Designing a minibinder for a Treponema acyl-CoA thioester hydrolase

The target is an acyl-CoA thioester hydrolase from Treponema, possibly a single domain of it: MEKVLLEAEMPFKVEFYDVDTMGVVWHGNYIKYMEAVRCVLLDKIGYGYSEMMKEGFAFPVITINLKYVRSLVFGENAVIKAYLLEYKDRLRIKYEVLNSAGMVATKGETVQIAVDWNTKETQFESPELFVQRVEETIGNKAR

The starting binder is: SNNYSDADFAGAPLVEMMYRSMRRVWVYVYQRGNRVMVTYDGKSVFFDTVEESEEYADREFYR

Predicted structure:
Amino acid sequence: MEKVLLEAEMPFKVEFYDVDTMGVVWHGNYIKYMEAVRCVLLDKIGYGYSEMMKEGFAFPVITINLKYVRSLVFGENAVIKAYLLEYKDRLRIKYEVLNSAGMVATKGETVQIAVDWNTKETQFESPELFVQRVEETIGNKAR
Amino acid sequence: SNNYSDADFAGAPLVEMMYRSMRRVWVYVYQRGNRVMVTYDGKSVFFDTVEESEEYADREFYR
């Protein structure tokens, strides 16, 4: 198992608008759940999207992977977890969606790279403040 | 190349979905037993094993 540097989680309930005609979550909606828990993780770090914009950076998603193991049904109470794996050169996060029985329903991964807002140039290293905030958060967790 | 077609995977579950920004592509992976269909950009590619499909995806989409 890869070393998990930080984690966040978010409970959610499968809503009527999340499901297809079969009553199960439409596969694309897992991206929405991943984005939501990623915001929870970034807020813990103190470097959410408003801070990114203030510093003049964007973190576009460059890869997404989803693996579907079990369906979620309408009305189910689920949990999505985010695991920070890399931050210095790129933001790499893995995700697990757990169903109401605590079983893995879906696994995800996203990679994001910082881009200068004005020049649109990809940054070879993550912004210095972002790295600092992550390391501070890791240090607080370890204490 | 394989002799499979999309019809051989009718009803097969979607097991994986991938996005790659540099290719501007969404990739869908369907599996029936050990056989795999990978679809992207309006085309389908077929494999006899999961391992072959994973090697193809690494080569094609991790660049």

Every structure here, and every gain or loss in binding, is computed rather than measured.

Variant 1. Q: The binder's Met18 grazes target Ile64 and Asn65, its Ser21 rests against and hydrogen-bonds with target Ile62, and its Arg35 makes no lasting contact. Do Met18Thr, Ser21Ala and Arg35Ala make a better binder? A: Yes, by prediction, and this becomes the current lead. Thr18 hydrogen-bonds to target Asn65. Ala21 keeps the packing and backbone pairing with Ile62 but loses serine's extra hydrogen bond, and binder Arg20 loses its bond to the target's Ile64 backbone. The serine hydroxyl seems dispensable, though no single swap can take the credit.

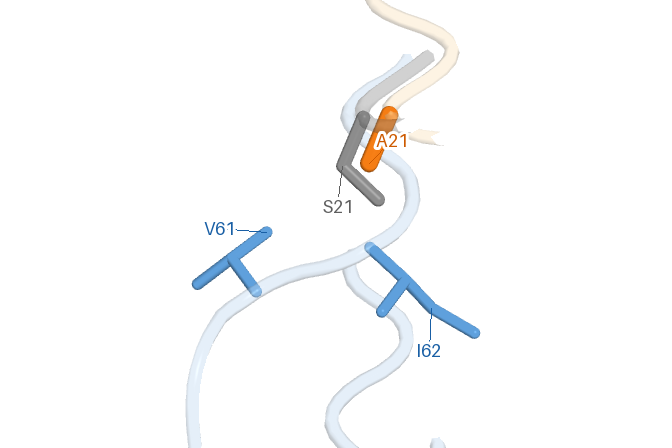
Ser21Ala beside target Val61 and Ile62, with the old side chain gray, the new one orange and target residues blue. These views use one predicted model apiece and draw its polar contacts as dashes; a bond that most other predictions lack is treated as absent in the text.

Variant 2. Q: Binder Val15 pairs its backbone with target Tyr68, while Glu16 hydrogen-bonds to target Asn65 and lies against Lys67. Met17 pairs with target Leu66 and contacts His27, Ile31 and Tyr68. What do Val15Met, Glu16Ile and Met17Ser do to binding? A: Predicted binding weakens. The backbone pairing survives, but Ile16 loses the Asn65 bond. Ser17 touches and hydrogen-bonds to Tyr68 yet no longer reaches His27 or Ile31. The new bond probably cannot repay the loss of methionine's nonpolar bulk and glutamate's polar contact.

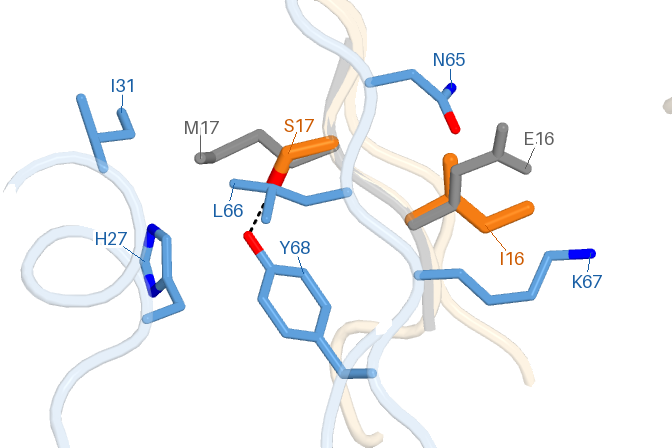
Met17Ser and Glu16Ile with target His27, Ile31 and Asn65 through Tyr68.

Variant 3. Q: Binder Glu16 meets target Asn65 and Lys67, Tyr19 covers target Ile62 and Ile64, Arg20 brushes Ile62 and Thr63, and Ala21 pairs with Ile62. Do Glu16Lys, Tyr19Val, Arg20Pro and Ala21Asp compromise binding? A: Yes, severely in the prediction, which finds no reliable complex. Lys16 may repel Lys67, and proline, lacking a backbone NH, may distort the binder's pairing strand.

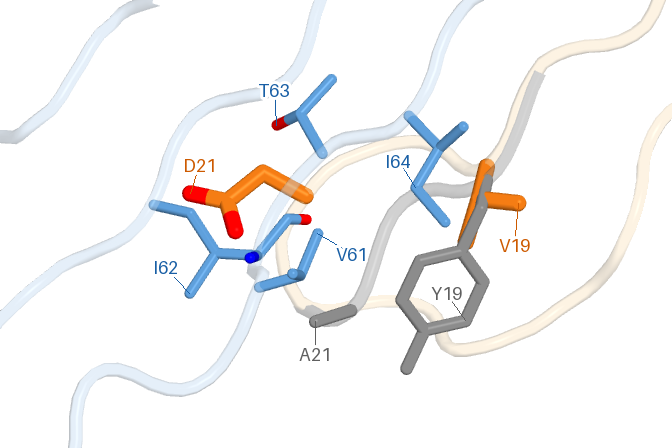
Tyr19Val and Ala21Asp laid onto the earlier pose, by target Val61 through Ile64.

Variant 4. Q: Binder Leu14 nestles against target His27 and Tyr68, and Glu16 meets target Asn65 and Lys67. Do Leu14Val and Glu16Ser improve the binder? A: No, it is predicted to be far worse, with no dependable placement. Both side chains shorten, so they may fall short of their partners.

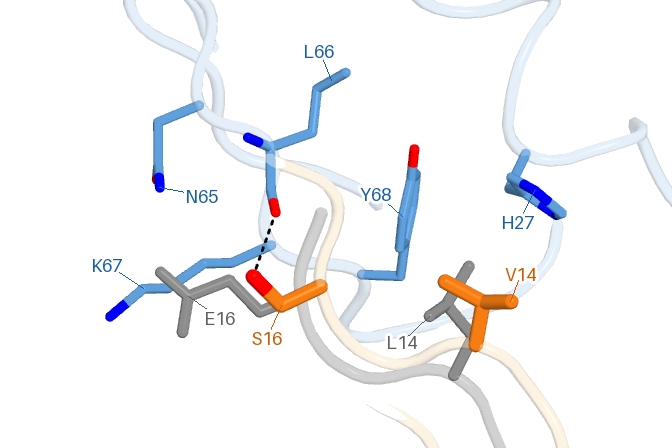
Glu16Ser and Leu14Val near target His27, Asn65, Lys67 and Tyr68.

Variant 5. Q: Binder Val15 pairs with target Tyr68, and Thr18 hydrogen-bonds to target Asn65. What consequence do Val15Phe and Thr18Leu have? A: Computed binding becomes much weaker, and the docking is uncertain. The old contacts do not readily explain this. Both swaps remove beta-branched residues, which favor strands, so the binder's own shape may suffer.

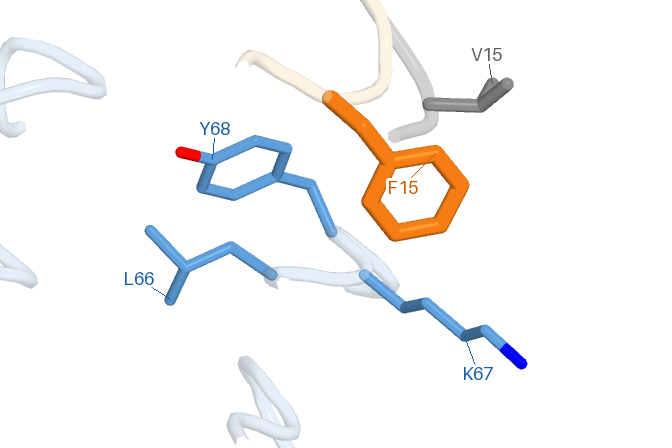
Val15Phe laid onto the earlier pose, by target Leu66, Lys67 and Tyr68.

Variant 6. Q: Binder Val15 pairs with target Tyr68, while Tyr19 pairs with target Ile64 and covers it and Ile62. Do Val15Met and Tyr19Met compromise binding? A: Yes, heavily, and the predicted complex loses definition. Met15 kept its backbone pairing in variant 2, so suspicion falls more on position 19, where a flexible chain may be a poor substitute for a broad ring.

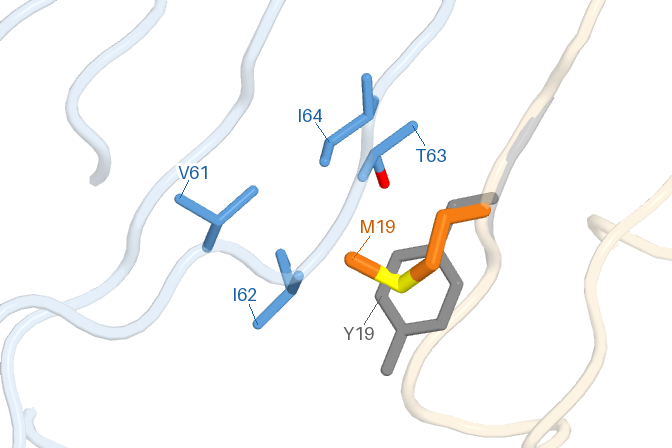
Tyr19Met beside target Val61 through Ile64.

Variant 7. Q: Binder Leu14 and Met17 both contact target His27 and Tyr68, Glu16 bonds to target Asn65, and Tyr28 just reaches His27. Do Leu14His, Glu16Asn, Met17His and Tyr28Phe make a better binder? A: No, the prediction is for a far worse one with no settled position. Polar histidines probably suit this patch less well than nonpolar chains, and Asn16 offers no charge to target Lys67.

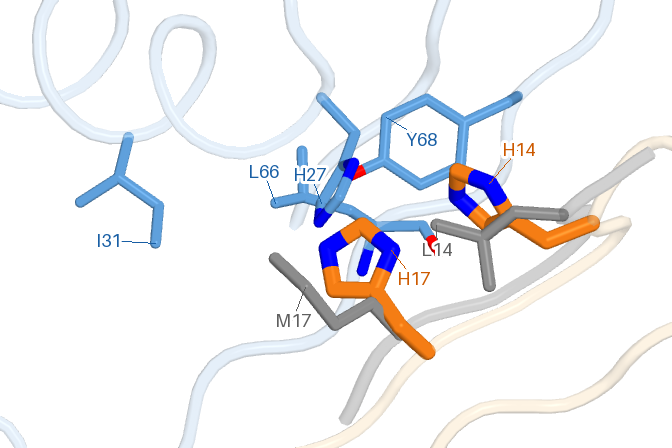
Met17His and Leu14His laid onto the earlier pose, by target His27, Ile31, Leu66 and Tyr68.

Variant 8. Q: Binder Thr18 hydrogen-bonds to target Asn65, and Ala57, in the binder's helix, has no regular target contact. How do Thr18Ile and Ala57Leu affect binding? A: Predicted binding becomes stronger, giving a new lead. Ile18 only skims target Ile64 and Asn65, and Leu57 stays clear of the target. However, binder Met17 now also rests against target Leu66, Tyr19 against target Thr63, and binder Tyr62 hydrogen-bonds to Asn65. Threonine's bond is evidently not essential, and the gain may come indirectly from a better-seated strand.

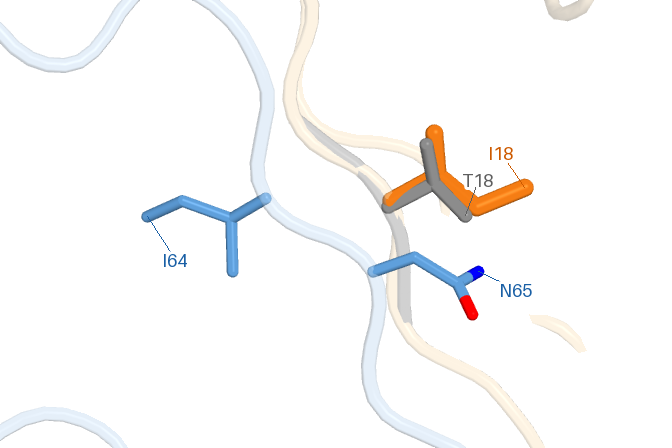
Thr18Ile beside target Ile64 and Asn65.

Variant 9. Q: Binder Ile18 skims target Ile64 and Asn65, Tyr19 spans target Ile62 through Ile64, and Arg20 leans on Thr63. Do Ile18Pro, Tyr19Glu and Arg20Tyr compromise binding? A: Yes, the predicted loss is large, leaving no credible arrangement. Proline likely disrupts the strand, while glutamate would set a charge against nonpolar isoleucines.

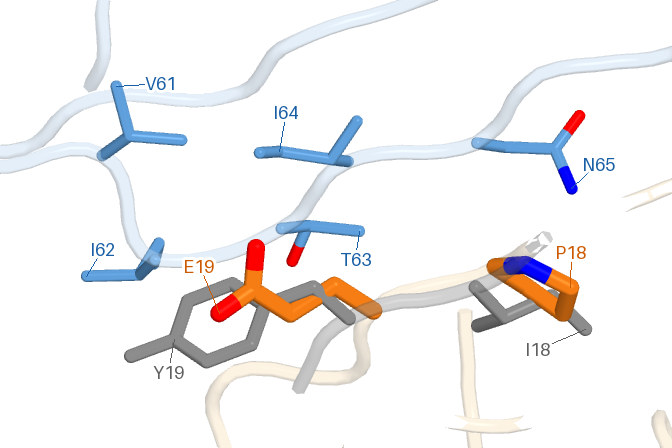
Tyr19Glu and Ile18Pro laid onto the earlier pose, by target Val61 through Asn65.

Variant 10. Q: Binder Ile18 lightly touches target Ile64 and Asn65, Tyr19 and Ala21 contact target Ile62, and binder Tyr62 bonds to Asn65. Do Ile18Met, Tyr19Gly, Ala21Arg and Tyr62His improve the binder? A: No, it is predicted to be much worse and cannot be placed reliably. Glycine removes the ring and probably loosens the strand, and arginine may crowd the spot alanine fits.

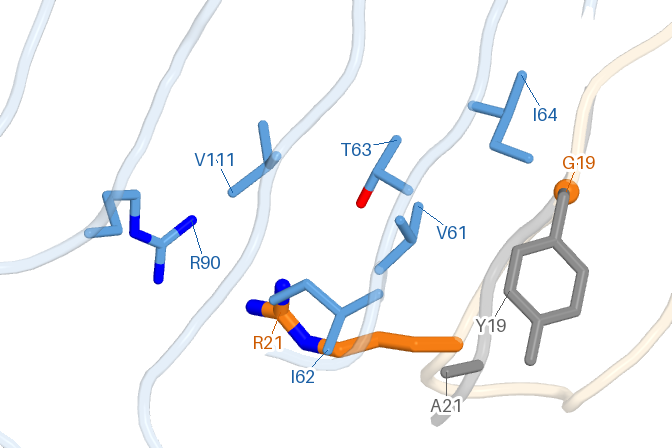
Tyr19Gly and Ala21Arg laid onto the earlier pose, by target Val61 through Ile64, Arg90 and Val111.

Variant 11. Q: Binder Glu16 and Tyr62 hydrogen-bond to target Asn65, Glu16 also meets target Lys67, and Tyr28 grazes target His27. What follows from Glu16Gln, Tyr28Leu and Tyr62His? A: Expected binding drops sharply, and no clear complex emerges. Glutamine keeps glutamate's size without its charge, hinting that attraction to Lys67 matters, although either other swap could contribute.

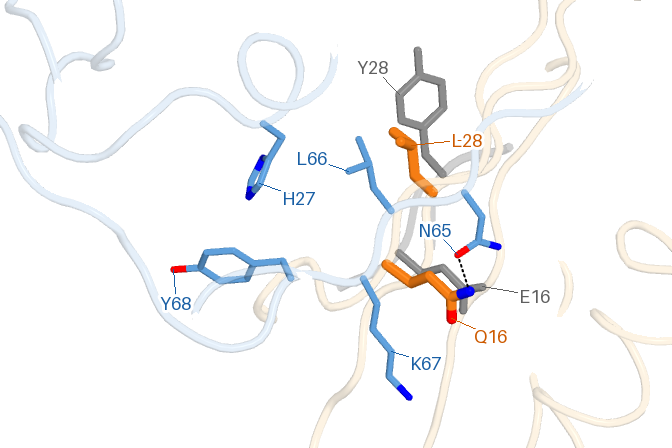
Glu16Gln and Tyr28Leu near target His27 and Asn65 through Tyr68.

Variant 12. Q: Binder Glu16 and Tyr62 bond to target Asn65, Ile18 brushes it, and Tyr19 spans target Ile62 through Ile64. Do Glu16Asp, Ile18Val, Tyr19Phe and Tyr62Arg compromise binding? A: Yes, greatly by prediction, with the binder's position left unresolved. Three of these swaps are conservative, and the cause is unclear. Aspartate may be too short despite its charge, or the hydroxyl of Tyr19 may matter.

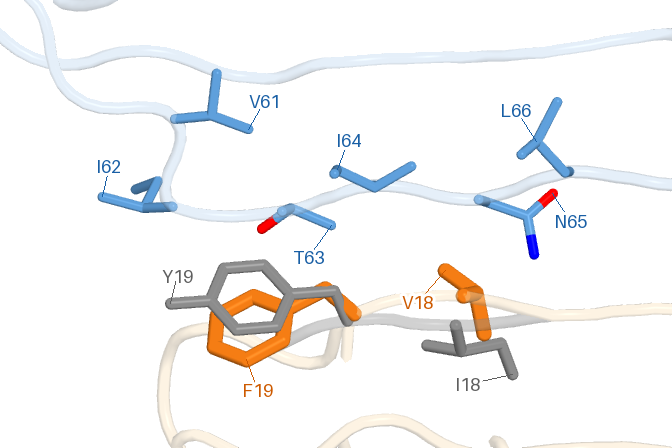
Tyr19Phe and Ile18Val laid onto the earlier pose, by target Val61 through Leu66.

Variant 13. Q: Binder Met17 contacts target His27, Ile31, Leu66 and Tyr68, and Tyr19 covers target Ile62 through Ile64. Do Met17Ile and Tyr19Asn make a better binder? A: No, the computed result is far worse, without a trustworthy fit. Small, polar asparagine probably leaves the target's isoleucines uncovered, and branched Ile17 may lack methionine's reach.

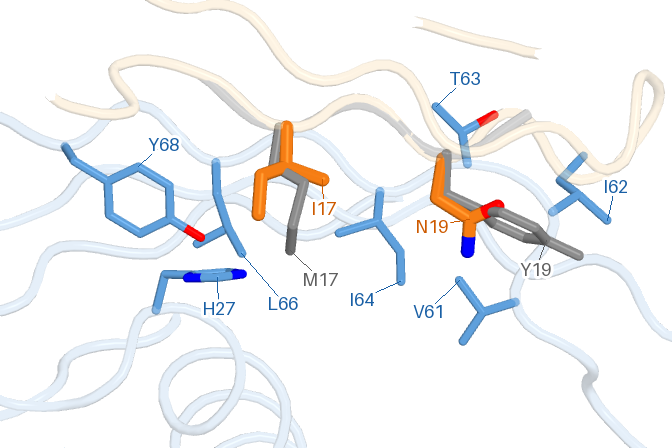
Met17Ile and Tyr19Asn laid onto the earlier pose, by target His27, Ile62, Ile64, Leu66 and Tyr68.

Variant 14. Q: Binder Val15 pairs with target Tyr68, Glu16 meets target Asn65 and Lys67, Arg20 touches target Thr63, and Trp26 touches target Ile31. What consequence do Val15Phe, Glu16Ile, Arg20Tyr and Trp26Phe have? A: Predicted binding becomes far weaker, with no convincing docking. Ile16 again removes a polar partner for Asn65, and Phe15 and Tyr20 each appeared in an earlier setback, so the blame cannot be apportioned.

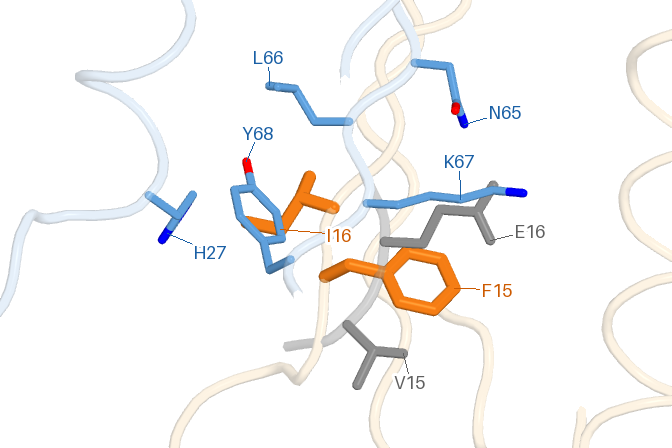
Glu16Ile and Val15Phe laid onto the earlier pose, by target His27 and Asn65 through Tyr68.

Variant 15. Q: Binder Met17 reaches target His27, Ile31, Leu66 and Tyr68, while Tyr19 and Ala21 lie against target Ile62. Do Met17Tyr, Tyr19Ser and Ala21Arg compromise binding? A: Yes, badly in the model, which yields no firm placement. A rigid ring may not fit methionine's space, and serine would cover little of the surface that Tyr19 does.

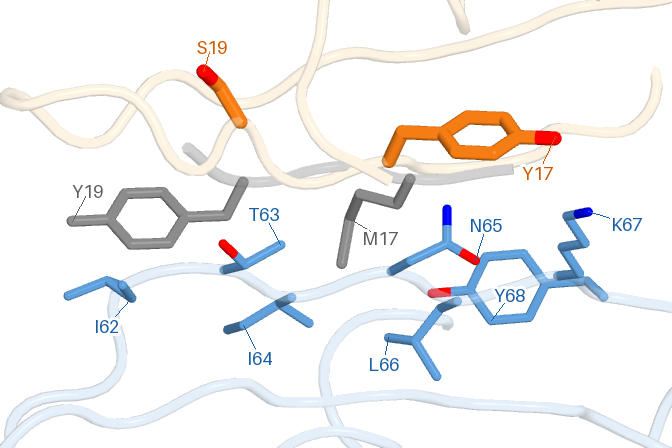
Met17Tyr and Tyr19Ser laid onto the earlier pose, by target Ile62 through Tyr68.

Variant 16. Q: Binder Trp26 touches target Ile31, binder Tyr62 bonds to target Asn65, and Met22 and Asp58 make no persistent contact. Do Met22Asp, Trp26Ile, Asp58Glu and Tyr62Lys improve the binder? A: Yes, by prediction, and this becomes the current lead. Asp22, Ile26 and Glu58 stay off the target, and Lys62 sits near target Lys67, a normally unfavorable meeting of like charges. Binder Met17 leaves target His27 but gains contact with Ile64 and a backbone hydrogen bond to Asn65. The swapped residues' own contacts do not explain the gain, which may reflect this resettling of Met17.

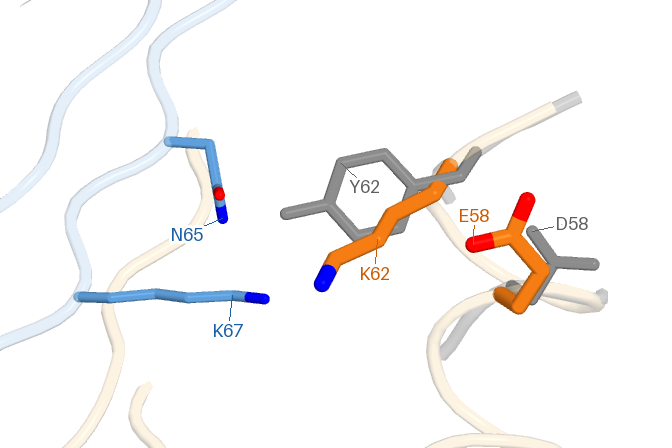
Tyr62Lys and Asp58Glu with target Asn65 and Lys67.

Variant 17. Q: Binder Leu14 rests against target His27 and Tyr68, Glu16 meets target Asn65 and Lys67, and Ser1 and Leu57 have no stable target contact. What do Ser1Asp, Leu14Glu, Glu16Gln and Leu57Phe do to binding? A: Predicted binding falls steeply, and the complex becomes uncertain. The likeliest causes are adding a charge at a nonpolar contact and removing one beside Lys67.

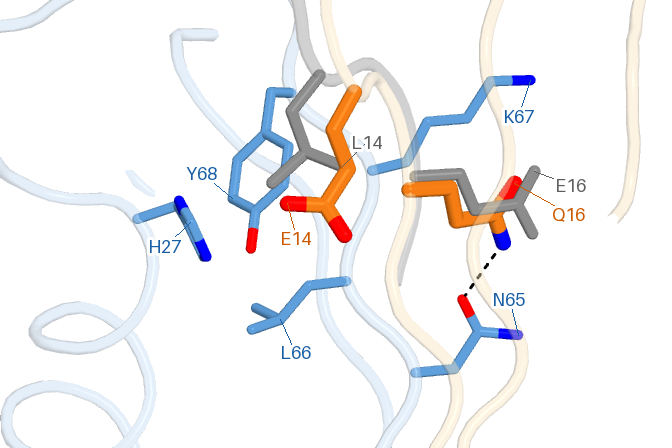
Glu16Gln and Leu14Glu near target His27 and Asn65 through Tyr68.

The best design overall is variant 16, which has a confidently modelled interface and is predicted to bind far better than the start. It carries Met18Ile, Ser21Ala, Met22Asp, Trp26Ile, Arg35Ala, Ala57Leu, Asp58Glu and Tyr62Lys.

Its sequence is: SNNYSDADFAGAPLVEMIYRADRRVIVYVYQRGNAVMVTYDGKSVFFDTVEESEEYLEREFKR

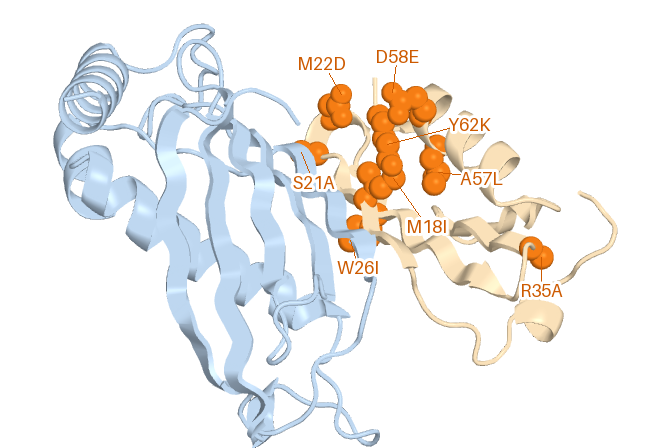
The final complex, with the target pale blue, the binder pale orange and side chains that differ from the start as orange spheres.

The predictions favor a binder strand that pairs with the target's strand from Ile62 to Tyr68, using the backbones of binder positions 15, 17, 19 and 21. Along it they favor nonpolar Leu14 against target His27 and Tyr68, long and flexible Met17 against Ile64, Leu66 and Tyr68, and aromatic Tyr19 over Ile62 through Ile64. Glu16 supplies a hydrogen bond to target Asn65 and a negative charge beside Lys67. Branched Val15 and Ile18, Arg20 against target Thr63, and a small Ala21 against target Ile62 complete the preferred pattern.

The predictions disfavor proline or glycine within the strand, polar or shortened replacements for its nonpolar contacts, and charged residues at binder position 21. Every variant altering Leu14, Val15, Glu16, Met17, Tyr19 or Arg20 fares worse, although swaps always come in groups, so each individual preference is an inference. The predicted gains come from keeping those residues while varying positions 18 and 21 and sites outside the pairing strand.